Editing a nanobody against a 5'-deoxynucleotidase

A lone tryptophan sits among the glutamates and arginines of one patch on a 5'-deoxynucleotidase. This mostly helical patch, with a short loop at its edge, is the target of a 113-residue nanobody. All structures and binding outcomes here are computed from models of the two proteins together, not measured.

The target: MTEPAPVFASGVDNERLNAQLRFLLEADKLKRILRQSLLVDGSRRENSAEHSWHLALSARTFAEYAPEGTDIDRVVEMLVLHDIVEIDAGDTFLFDTVNSRTQAERERAAADRIFPLLPEDQAERARELWEEFEARATAEARFARAVDRLSPMLANWHNEGGTWVRFGITRAQVMEKVKLIQEGSEALGAYATALVDDADRRGYFRT

The starting nanobody: DVQLVESGGGLVQPGGSLRLSCAASESLFRGYPMAWYRQGPGEQRELVAVILTSGRTHYADSVKGRFTISRDNAKNMVYLLMSNLRPEDTAVYYCNRNPDDPWGQGTQVTVSS

Predicted structure:
């Protein structure tokens, strides 16, 4: 059993606040998880916390491209939480077939540890949002996934192929992930397809 | 090492009911959302219903109001109660936690007079 992290405590009435503070101090660790993607300007690797922030902003910005009736506030909340499990599980590169096989188990274990740091009601909601994202069964989850998958493609295009070049990724491999974008948004899927066609003309994919 | 066993399919008349079962290993089941999928002749596999560890559910529009997904966490079981069945529900039904994981053999449901 993991002991709770110490926080400044001010009294009995603050037990809920203390749990919330402990969760937020734990969530700070997401800032240290480095992704393989660079920032658009190429200056450094993106971390998972800033990735999640940028996705939440993107979901609001692209709201008109979500299917009619999609609850965008729920999409934003989902994206803010979706990678918190990477504190323990790390970020697995999208095309890493070896490490992706154990990622689900590592992420489930992380979810079992991290979300319960919150008070029970908030822990339950956070877990449900994370599970909804993973299941990809709602319009909200599919749109969140689409936004999440588009982001690294933009980074790669703006970095002369970025991780596609670095890791020798084929057009076919990228198009498999474009299907996830298409499932969440017709407009974003069409954009992603055009971006892949242009990236192919630029020679960013292994042949 | 991951095992899924679907059962409960069969031949049923339109308007009838069936209850599908999915037995899963603890390692596949515990702590994950579980879902039912189906694949009709010549069609792609499609999501039918999902149930989260909390018990919250989501259904495809084509089955809302007719199908009920449930889970028994103590037995590592997922169920699909299908009511008011239609010929277009004819398919092989699969359970899984994630479409990227290996699939079981499924269970055939045939709705015909």
């Amino acid at each position: 059993m993991t002991e709770p992290a110490p926080v400044f405590a001010s009294g009995v009435d603050n037990e809920r606040l203390n749990a919330q503070l402990r969760f937020l101090l734990e969530a700070d660790k997401l800032k240290r998880i480095l992704r393989q993607s660079l920032l658009v300007d190429g200056s450094r690797r993106e971390n998972s916390a800033e990735h999640s922030w940028h996705l939440a902003l993107s979901a609001r910005t692209f709201a008109e491209y979500a299917p009619e009736g999609t609850d965008i506030d729920r999409v934003v909340e989902m994206l803010v939480l979706h990678d918190i499990v990477e504190i323990d599980a790390g970020d697995t590169f999208l095309f890493d077939t070896v490490n992706s096989r154990t990622q689900a188990e590592r992420e489930r274990a992380a979810a079992d540890r991290i979300f319960p740091l919150l008070p029970e009601d908030q822990a339950e909601r956070a877990r449900e949002l994370w599970e909804e994202f993973e299941a990809r069964a709602t319009a909200e989850a599919r749109f969140a996934r689409a936004v999440d998958r588009l982001s690294p493609m933009l980074a790669n295009w703006h970095n002369e192929g970025g991780t596609w070049v670095r890791f020798g990724i084929t057009r076919a491999q990228v198009m498999e992930k474009v299907k996830l974008i298409q499932e969440g948004s017709e407009a974003l899927g069409a954009y992603a397809t055009a971006l892949v066609d242009d990236a192919d003309r630029r020679g960013y994919f292994r042949t | 090492d991951v095992q899924l066993v679907e059962s409960g399919g069969g031949l049923v008349q339109p308007g009838g009911s069936l209850r599908l079962s999915c037995a899963a290993s603890e390692s596949l089941f515990r702590g994950y959302p579980m879902a039912w999928y189906r694949q009709g002749p010549g069609e792609q596999r499609e999501l039918v219903a999902v149930i989260l560890t909390s018990g919250r559910t989501h259904y495809a529009d084509s089955v809302k109001g007719r199908f009920t997904i449930s889970r028994d966490n103590a037995k590592n079981m997922v169920y699909l109660l299908m009511s008011n069945l239609r010929p277009e529900d004819t398919a092989v039904y699969y359970c899984n936690r994630n479409p990227d994981d290996p699939w079981g053999q499924g269970t055939q449901v045939t709705v015909s007079s």

Residues are numbered sequentially along each chain, with no antibody numbering scheme. The nanobody starts with its CDR1 loop near the target's A104, R108 and R127, CDR2 against E128 and E131, and CDR3 by R136. Each round edits the working design, the best nanobody so far, and is compared with it.

The first round tries Y32R in CDR1, where the tyrosine rests on the target's A104 and R108 and hydrogen-bonds to the A104 backbone. As a result of Y32R, predicted affinity holds about level. The arginine keeps that bond, lies against R108 and the tryptophan, W130, and forms a salt bridge with E134, while the binder's R30 pairs with the target's E105. Placing a positive charge beside R108 may offset these gains. The tyrosine stays.

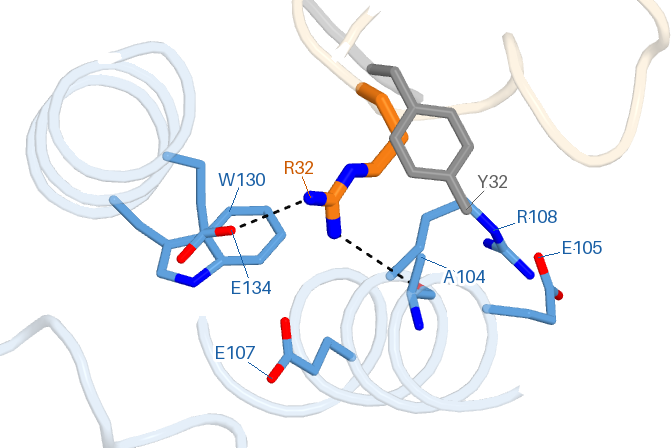
Y32R near the target's A104, R108, W130 and E134, with the old side chain in gray, the new one in orange and target residues in blue. In every panel, a dashed line is a polar contact in that particular model; the text goes by what most predictions agree on, which may be fewer bonds.

Round two puts Y32W in place of the same tyrosine and its contacts with A104 and R108. The Y32W variant is predicted to gain affinity. The hydrogen bond goes, but the larger ring spans the target's A104, R108, W130 and E134. A broad, flat side chain probably suits this surface, since even charged residues offer hydrocarbon stems to lean on. Y32W enters the working design.

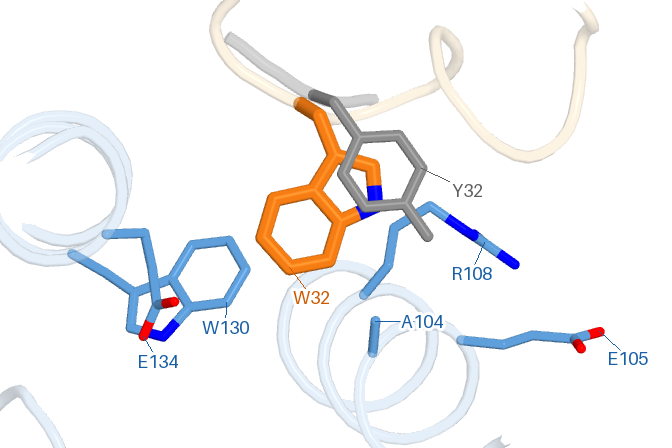
Y32W with the target's A104, R108, W130 and E134.

Round three moves to CDR2 with L52F, replacing a leucine that lies across the target's E128 and E131. L52F weakens predicted affinity for the target. The phenylalanine touches E131 and E132 instead, and at E128 the binder's S54 loses contact while its R56 moves closer. The ring may sit awkwardly among these particular neighbors, and the edit is dropped.

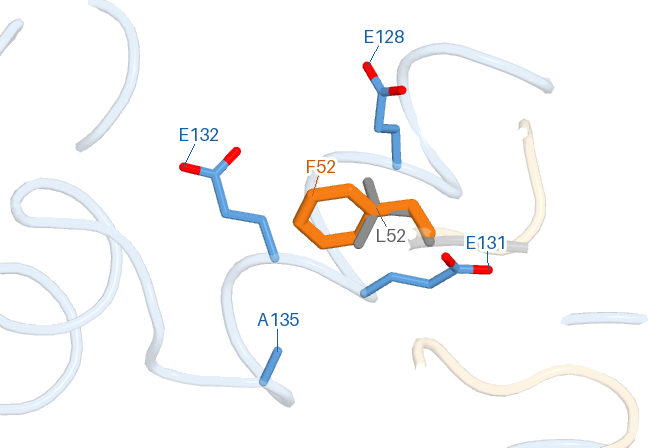
L52F with the target's E128, E131 and E132.

Round four pairs W32Y with D100Q. The tryptophan covers the target's A104, R108, W130 and E134, and D100, in CDR3, makes a salt bridge with the target's R136. For this pair, the model expects binding to fall. The nanobody shifts, Y32 touches and hydrogen-bonds to R108 alone, and Q100 only grazes the target's S100. Either the smaller ring or the missing salt bridge could be responsible. Neither edit is kept.

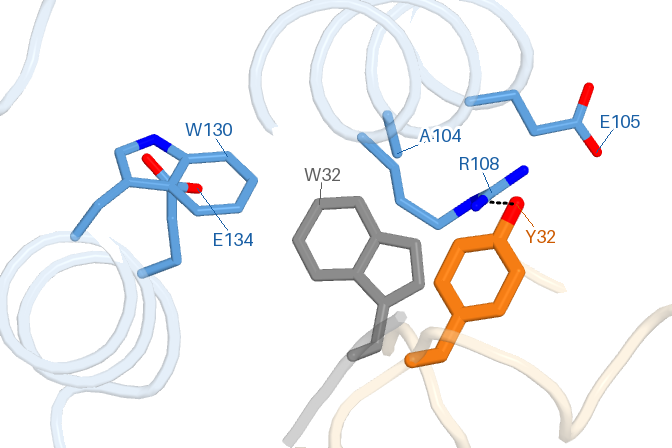
The W32Y edit with the target's A104, R108, W130 and E134.

Round five combines R30G and W32T in CDR1, removing an arginine that sits near the like charge of the target's R108, along with the broad tryptophan contact. The pair is expected to weaken binding greatly. G30 makes no lasting contact, T32 just brushes R108, and the binder's P33 and H58 lose their hold on the target's A135 and A137. Any relief from charge repulsion seems outweighed by lost surface, though the two edits cannot be separated. Both are discarded.

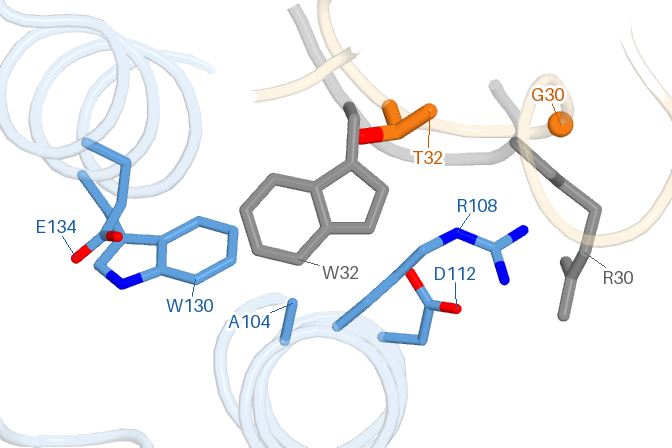
R30G and W32T with the target's A104, R108, W130 and E134.

Round six tests P33L, at a CDR1 proline that rests on the target's E131 and A135. According to the prediction, P33L makes the binder worse at holding the target. The leucine touches only E131. The binder's W32 and R97 pick up the target's E105, but W32 leaves W130, and H58 loses its hydrogen bond to the A137 backbone. The extra bulk may push the neighbors out of place, and the proline stays.

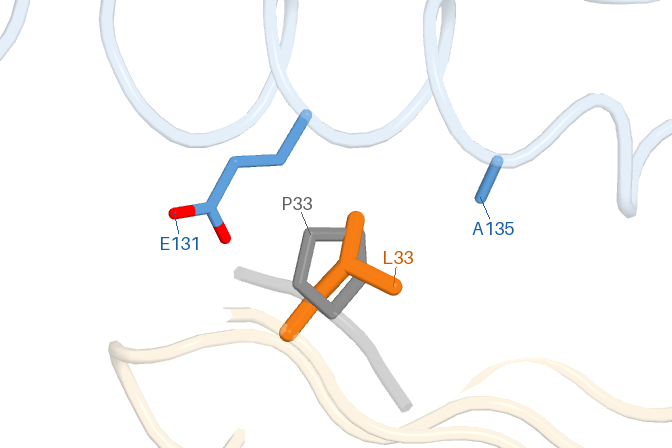
P33L with the target's E131 and A135.

Round seven tries P33A at that same proline over E131 and A135. As a result of P33A, predicted affinity increases. The alanine itself hardly reaches either residue, and the binder's H58 lets go of A137. However, the binder's N98 now hydrogen-bonds to the target's E134 backbone, and R56 settles against E128. A small side chain plausibly lets the surrounding loops seat better. P33A joins Y32W in the working design.

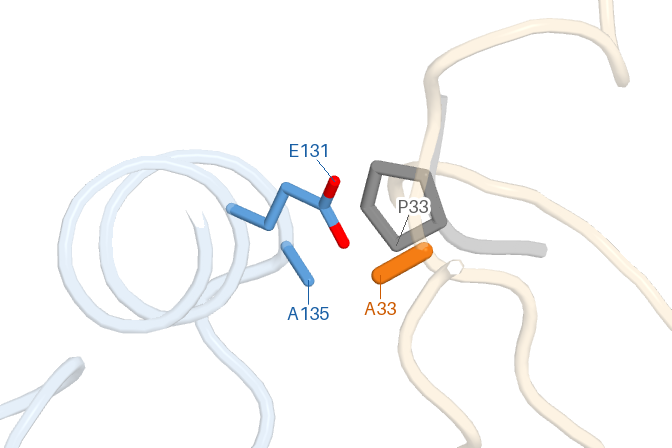
P33A with the target's E131 and A135.

Round eight makes W32Y alone, exchanging the ring that spans the target's A104, R108, W130 and E134. The W32Y variant loses affinity in the prediction. Tyrosine touches A104 and R108 and hydrogen-bonds to the backbones of A104 and E105, but it misses W130 and E134, and the binder's R56 eases away from E128. Here the added bonds apparently fail to pay for the lost coverage, so tryptophan remains.

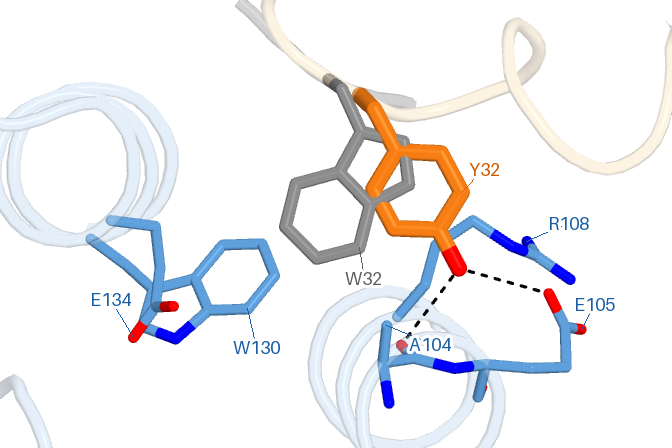
W32Y with the target's A104, E105, R108, W130 and E134.

Round nine brings W32E and L52Q together, replacing the same tryptophan and the leucine that now rests on the target's E128. The pair sharply weakens predicted affinity for the target. The model finds no reliable placement for the nanobody, so there are no new contacts to read. Making two nonpolar contacts polar, with one charge near the target's E134, is a plausible cause, but neither edit can be singled out. Both are dropped.

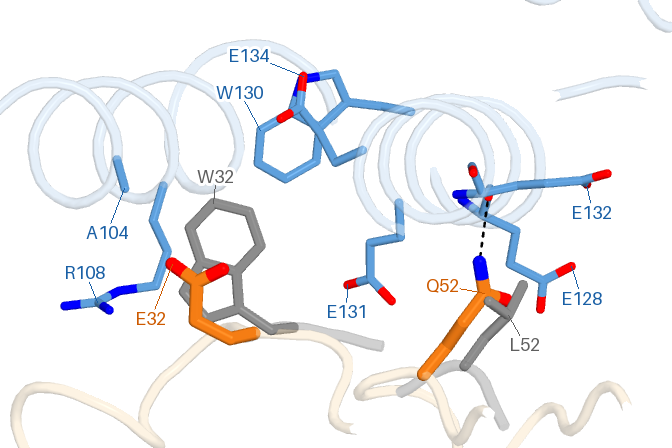
W32E and L52Q with the target's R108, E128, W130, E131 and E134.

Round ten tries G31E, at a CDR1 glycine whose backbone hydrogen-bonds to the target's R127. For G31E, the model expects binding to fall steeply. No convincing bound arrangement emerges, although a glutamate might seem a natural partner for the arginines nearby. The loop may need glycine's small size or its unusual backbone freedom. The glycine stays.

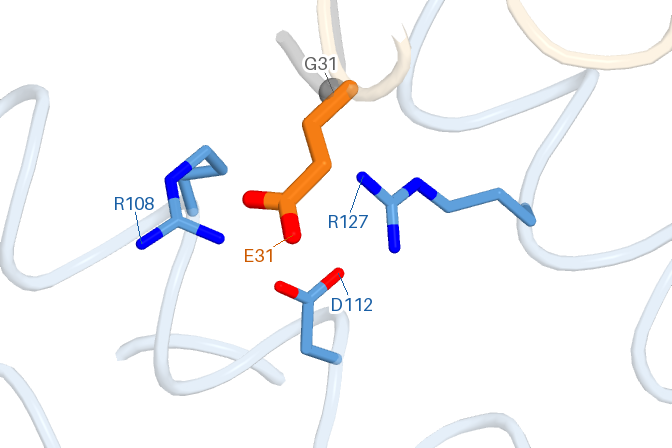
G31E, laid onto the earlier design's pose, with the target's R108, D112 and R127.

Round eleven makes R97I in CDR3, where the arginine only skims the target's A104 and A135. R97I is expected to weaken binding severely, and the model cannot settle on a complex. Such light contacts do not explain the loss. The arginine may support the shape of CDR3 or complement this acid-rich site, and it is retained.

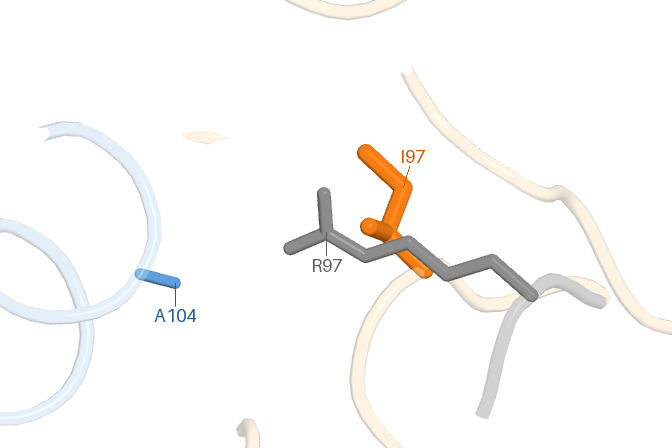
R97I with the target's A104.

Round twelve puts L52R where the leucine meets the target's E128. According to the prediction, L52R makes the binder much worse at holding the target. Despite the neighboring glutamates, no dependable pose appears. The position may favor nonpolar contact with their stems, and a new arginine could also be repelled by the binder's R56 and the target's R74. The edit is dropped.

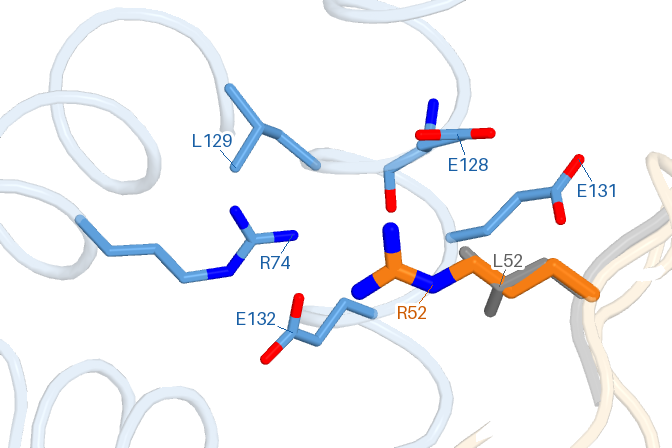
L52R, laid onto the earlier design's pose, with the target's R74, E128, E131 and E132.

Round thirteen returns to the glycine bonded to the target's R127, this time with G31Q. As a result of G31Q, predicted affinity decreases sharply, again without a trustworthy pose. Glutamine resembles glutamate but is neutral, so charge alone is unlikely to explain the earlier loss. Having a sizable side chain here looks like the problem, and G31 stays.

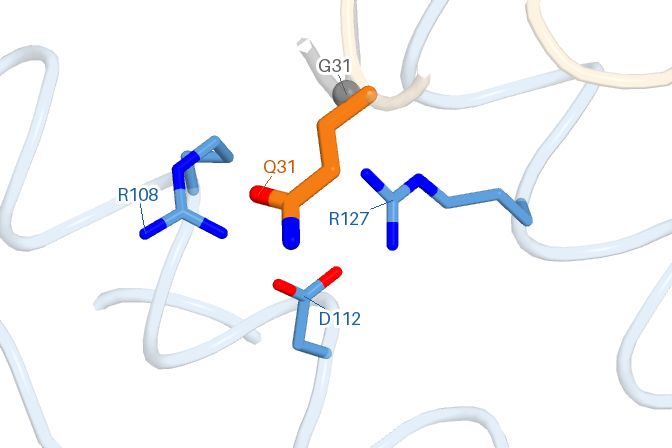
G31Q, laid onto the earlier design's pose, with the target's R108, D112 and R127.

Round fourteen pairs L52F with T53S in CDR2. The leucine rests on the target's E128, while the threonine presses against E131 and hydrogen-bonds to it through both backbone and side chain. This variant is predicted to gain affinity. F52 spreads over E128, E131 and E132, and S53 keeps both hydrogen bonds with less bulk. The binder's A33 closes on E131, while its V50 leaves the target's A137.

L52F alone lowered predicted binding in round three, so context matters. Serine may make room for the ring, but P33A has also arrived since then, and no single edit can take the credit. Both new edits enter the working design.

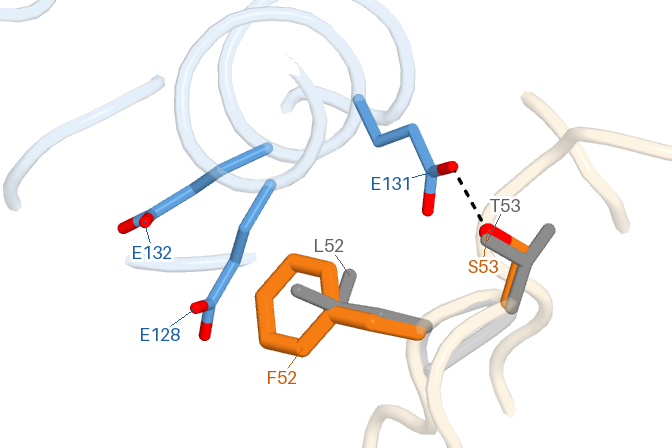
L52F and T53S with the target's E128, E131 and E132.

Round fifteen combines W32L and N98Q. The tryptophan still spans the target's A104, R108, W130 and E134, and the CDR3 asparagine hydrogen-bonds to the E134 backbone. The pair weakens predicted affinity for the target. L32 reaches only R108 and W130, and Q98 trades the hydrogen bond for contact with A135. New backbone bonds from the binder's S27 and R30 to R108 evidently do not compensate. Either edit could be the cause, and neither is kept.

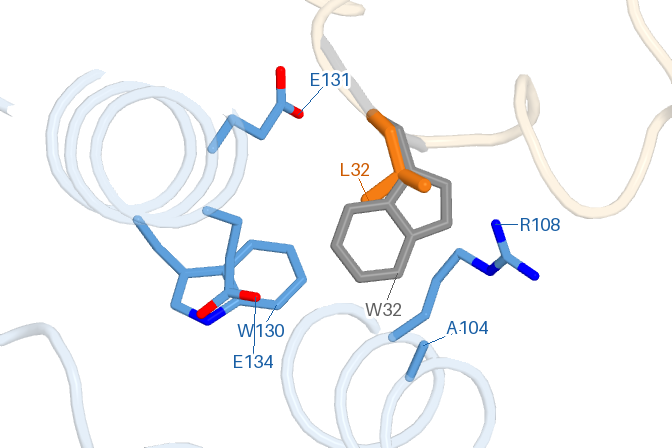
The W32L edit with the target's A104, R108, W130 and E134.

Round sixteen tries G31F at the glycine that bonds to the target's R127. For G31F, the model expects binding to fall a long way. The backbone bond survives and the ring lies against the target's R108, but the binder's A33 loses E131 and its R30 moves away from R108. Acidic, neutral polar and aromatic replacements have all fared badly, which suggests a constraint on space or loop shape. Glycine remains.

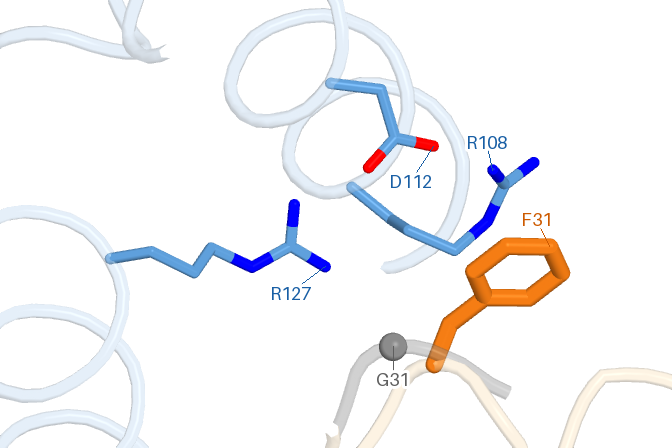
G31F with the target's R108, D112 and R127.

Round seventeen revisits W32Y, replacing the tryptophan over the target's A104, R108, W130 and E134 now that CDR2 has changed. W32Y is expected to leave binding about as it is. This time tyrosine reaches W130 as well as R108 and hydrogen-bonds to the A104 backbone, while the binder's R30 adds a backbone bond to R108. Those contacts may be why it does better than in round eight. With no clear gain, tryptophan stays.

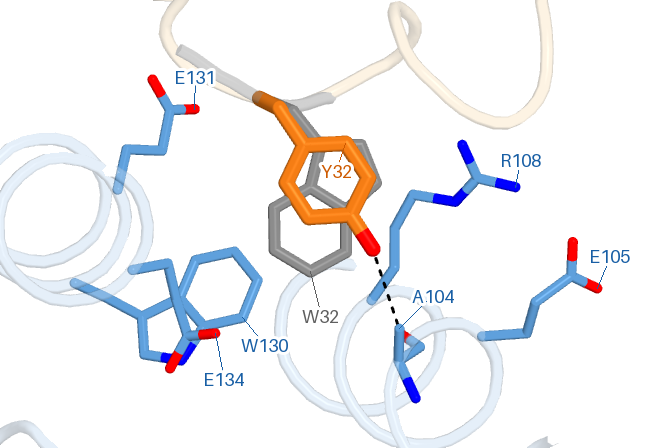
W32Y with the target's A104, R108, W130 and E134.

Round eighteen makes A33L, where the alanine sits against the target's E131. According to the prediction, A33L makes the binder far worse at holding the target. The leucine touches E131, A135 and A137, so the wider contact does not account for the result. As in round six, it may simply be too bulky for the interface to seat comfortably. Alanine is kept.

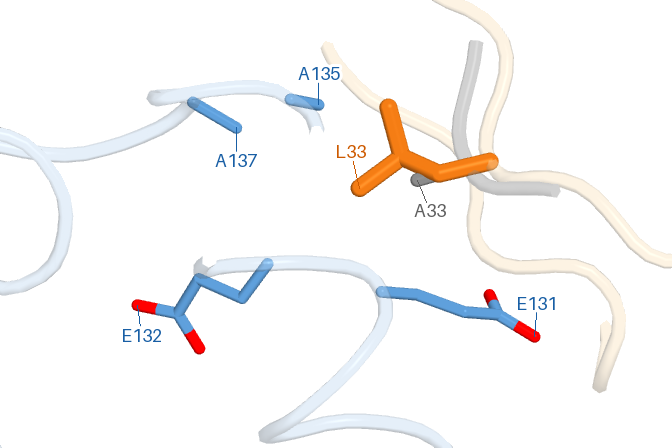
A33L with the target's E131, A135 and A137.

The best design overall is the one from round fourteen, carrying Y32W, P33A, L52F and T53S. It is predicted to bind far better than the starting nanobody, and the model is confident in its interface.

Its sequence: DVQLVESGGGLVQPGGSLRLSCAASESLFRGWAMAWYRQGPGEQRELVAVIFSSGRTHYADSVKGRFTISRDNAKNMVYLLMSNLRPEDTAVYYCNRNPDDPWGQGTQVTVSS

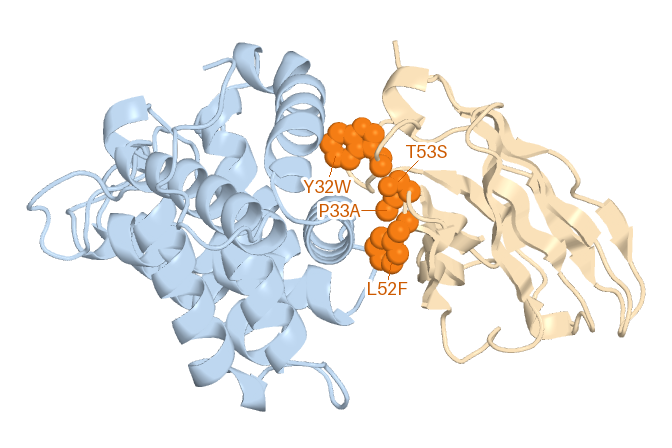
The whole final complex, with the target in pale blue, the binder in pale orange and the side chains that differ from the start as orange spheres.

For this target, the predictions favor a broad aromatic side chain between two small residues in CDR1. Tryptophan at binder position 32 covers the target's A104, R108, W130 and E134 most consistently, with tyrosine matching it in only one setting. Glycine suits position 31, where the backbone bonds to R127, and alanine suits position 33. In CDR2, they favor phenylalanine at 52, lying across the target's E128, E131 and E132, in company with A33 and a serine at 53 that hydrogen-bonds to E131.

Around that core, the modeled binder pairs R56 with the target's E128 and D100 with R136, and bonds N98 to the E134 backbone, though none of these is tested alone. R97 appears worth keeping despite its faint contacts. The predictions argue against large side chains at 31, leucine at 33, arginine at 52 and isoleucine at 97, and less directly against small or acidic residues at 32. Charged as this surface is, the modeled gains seem to come from a closer fit, and adding an opposite charge or an extra contact is not enough by itself.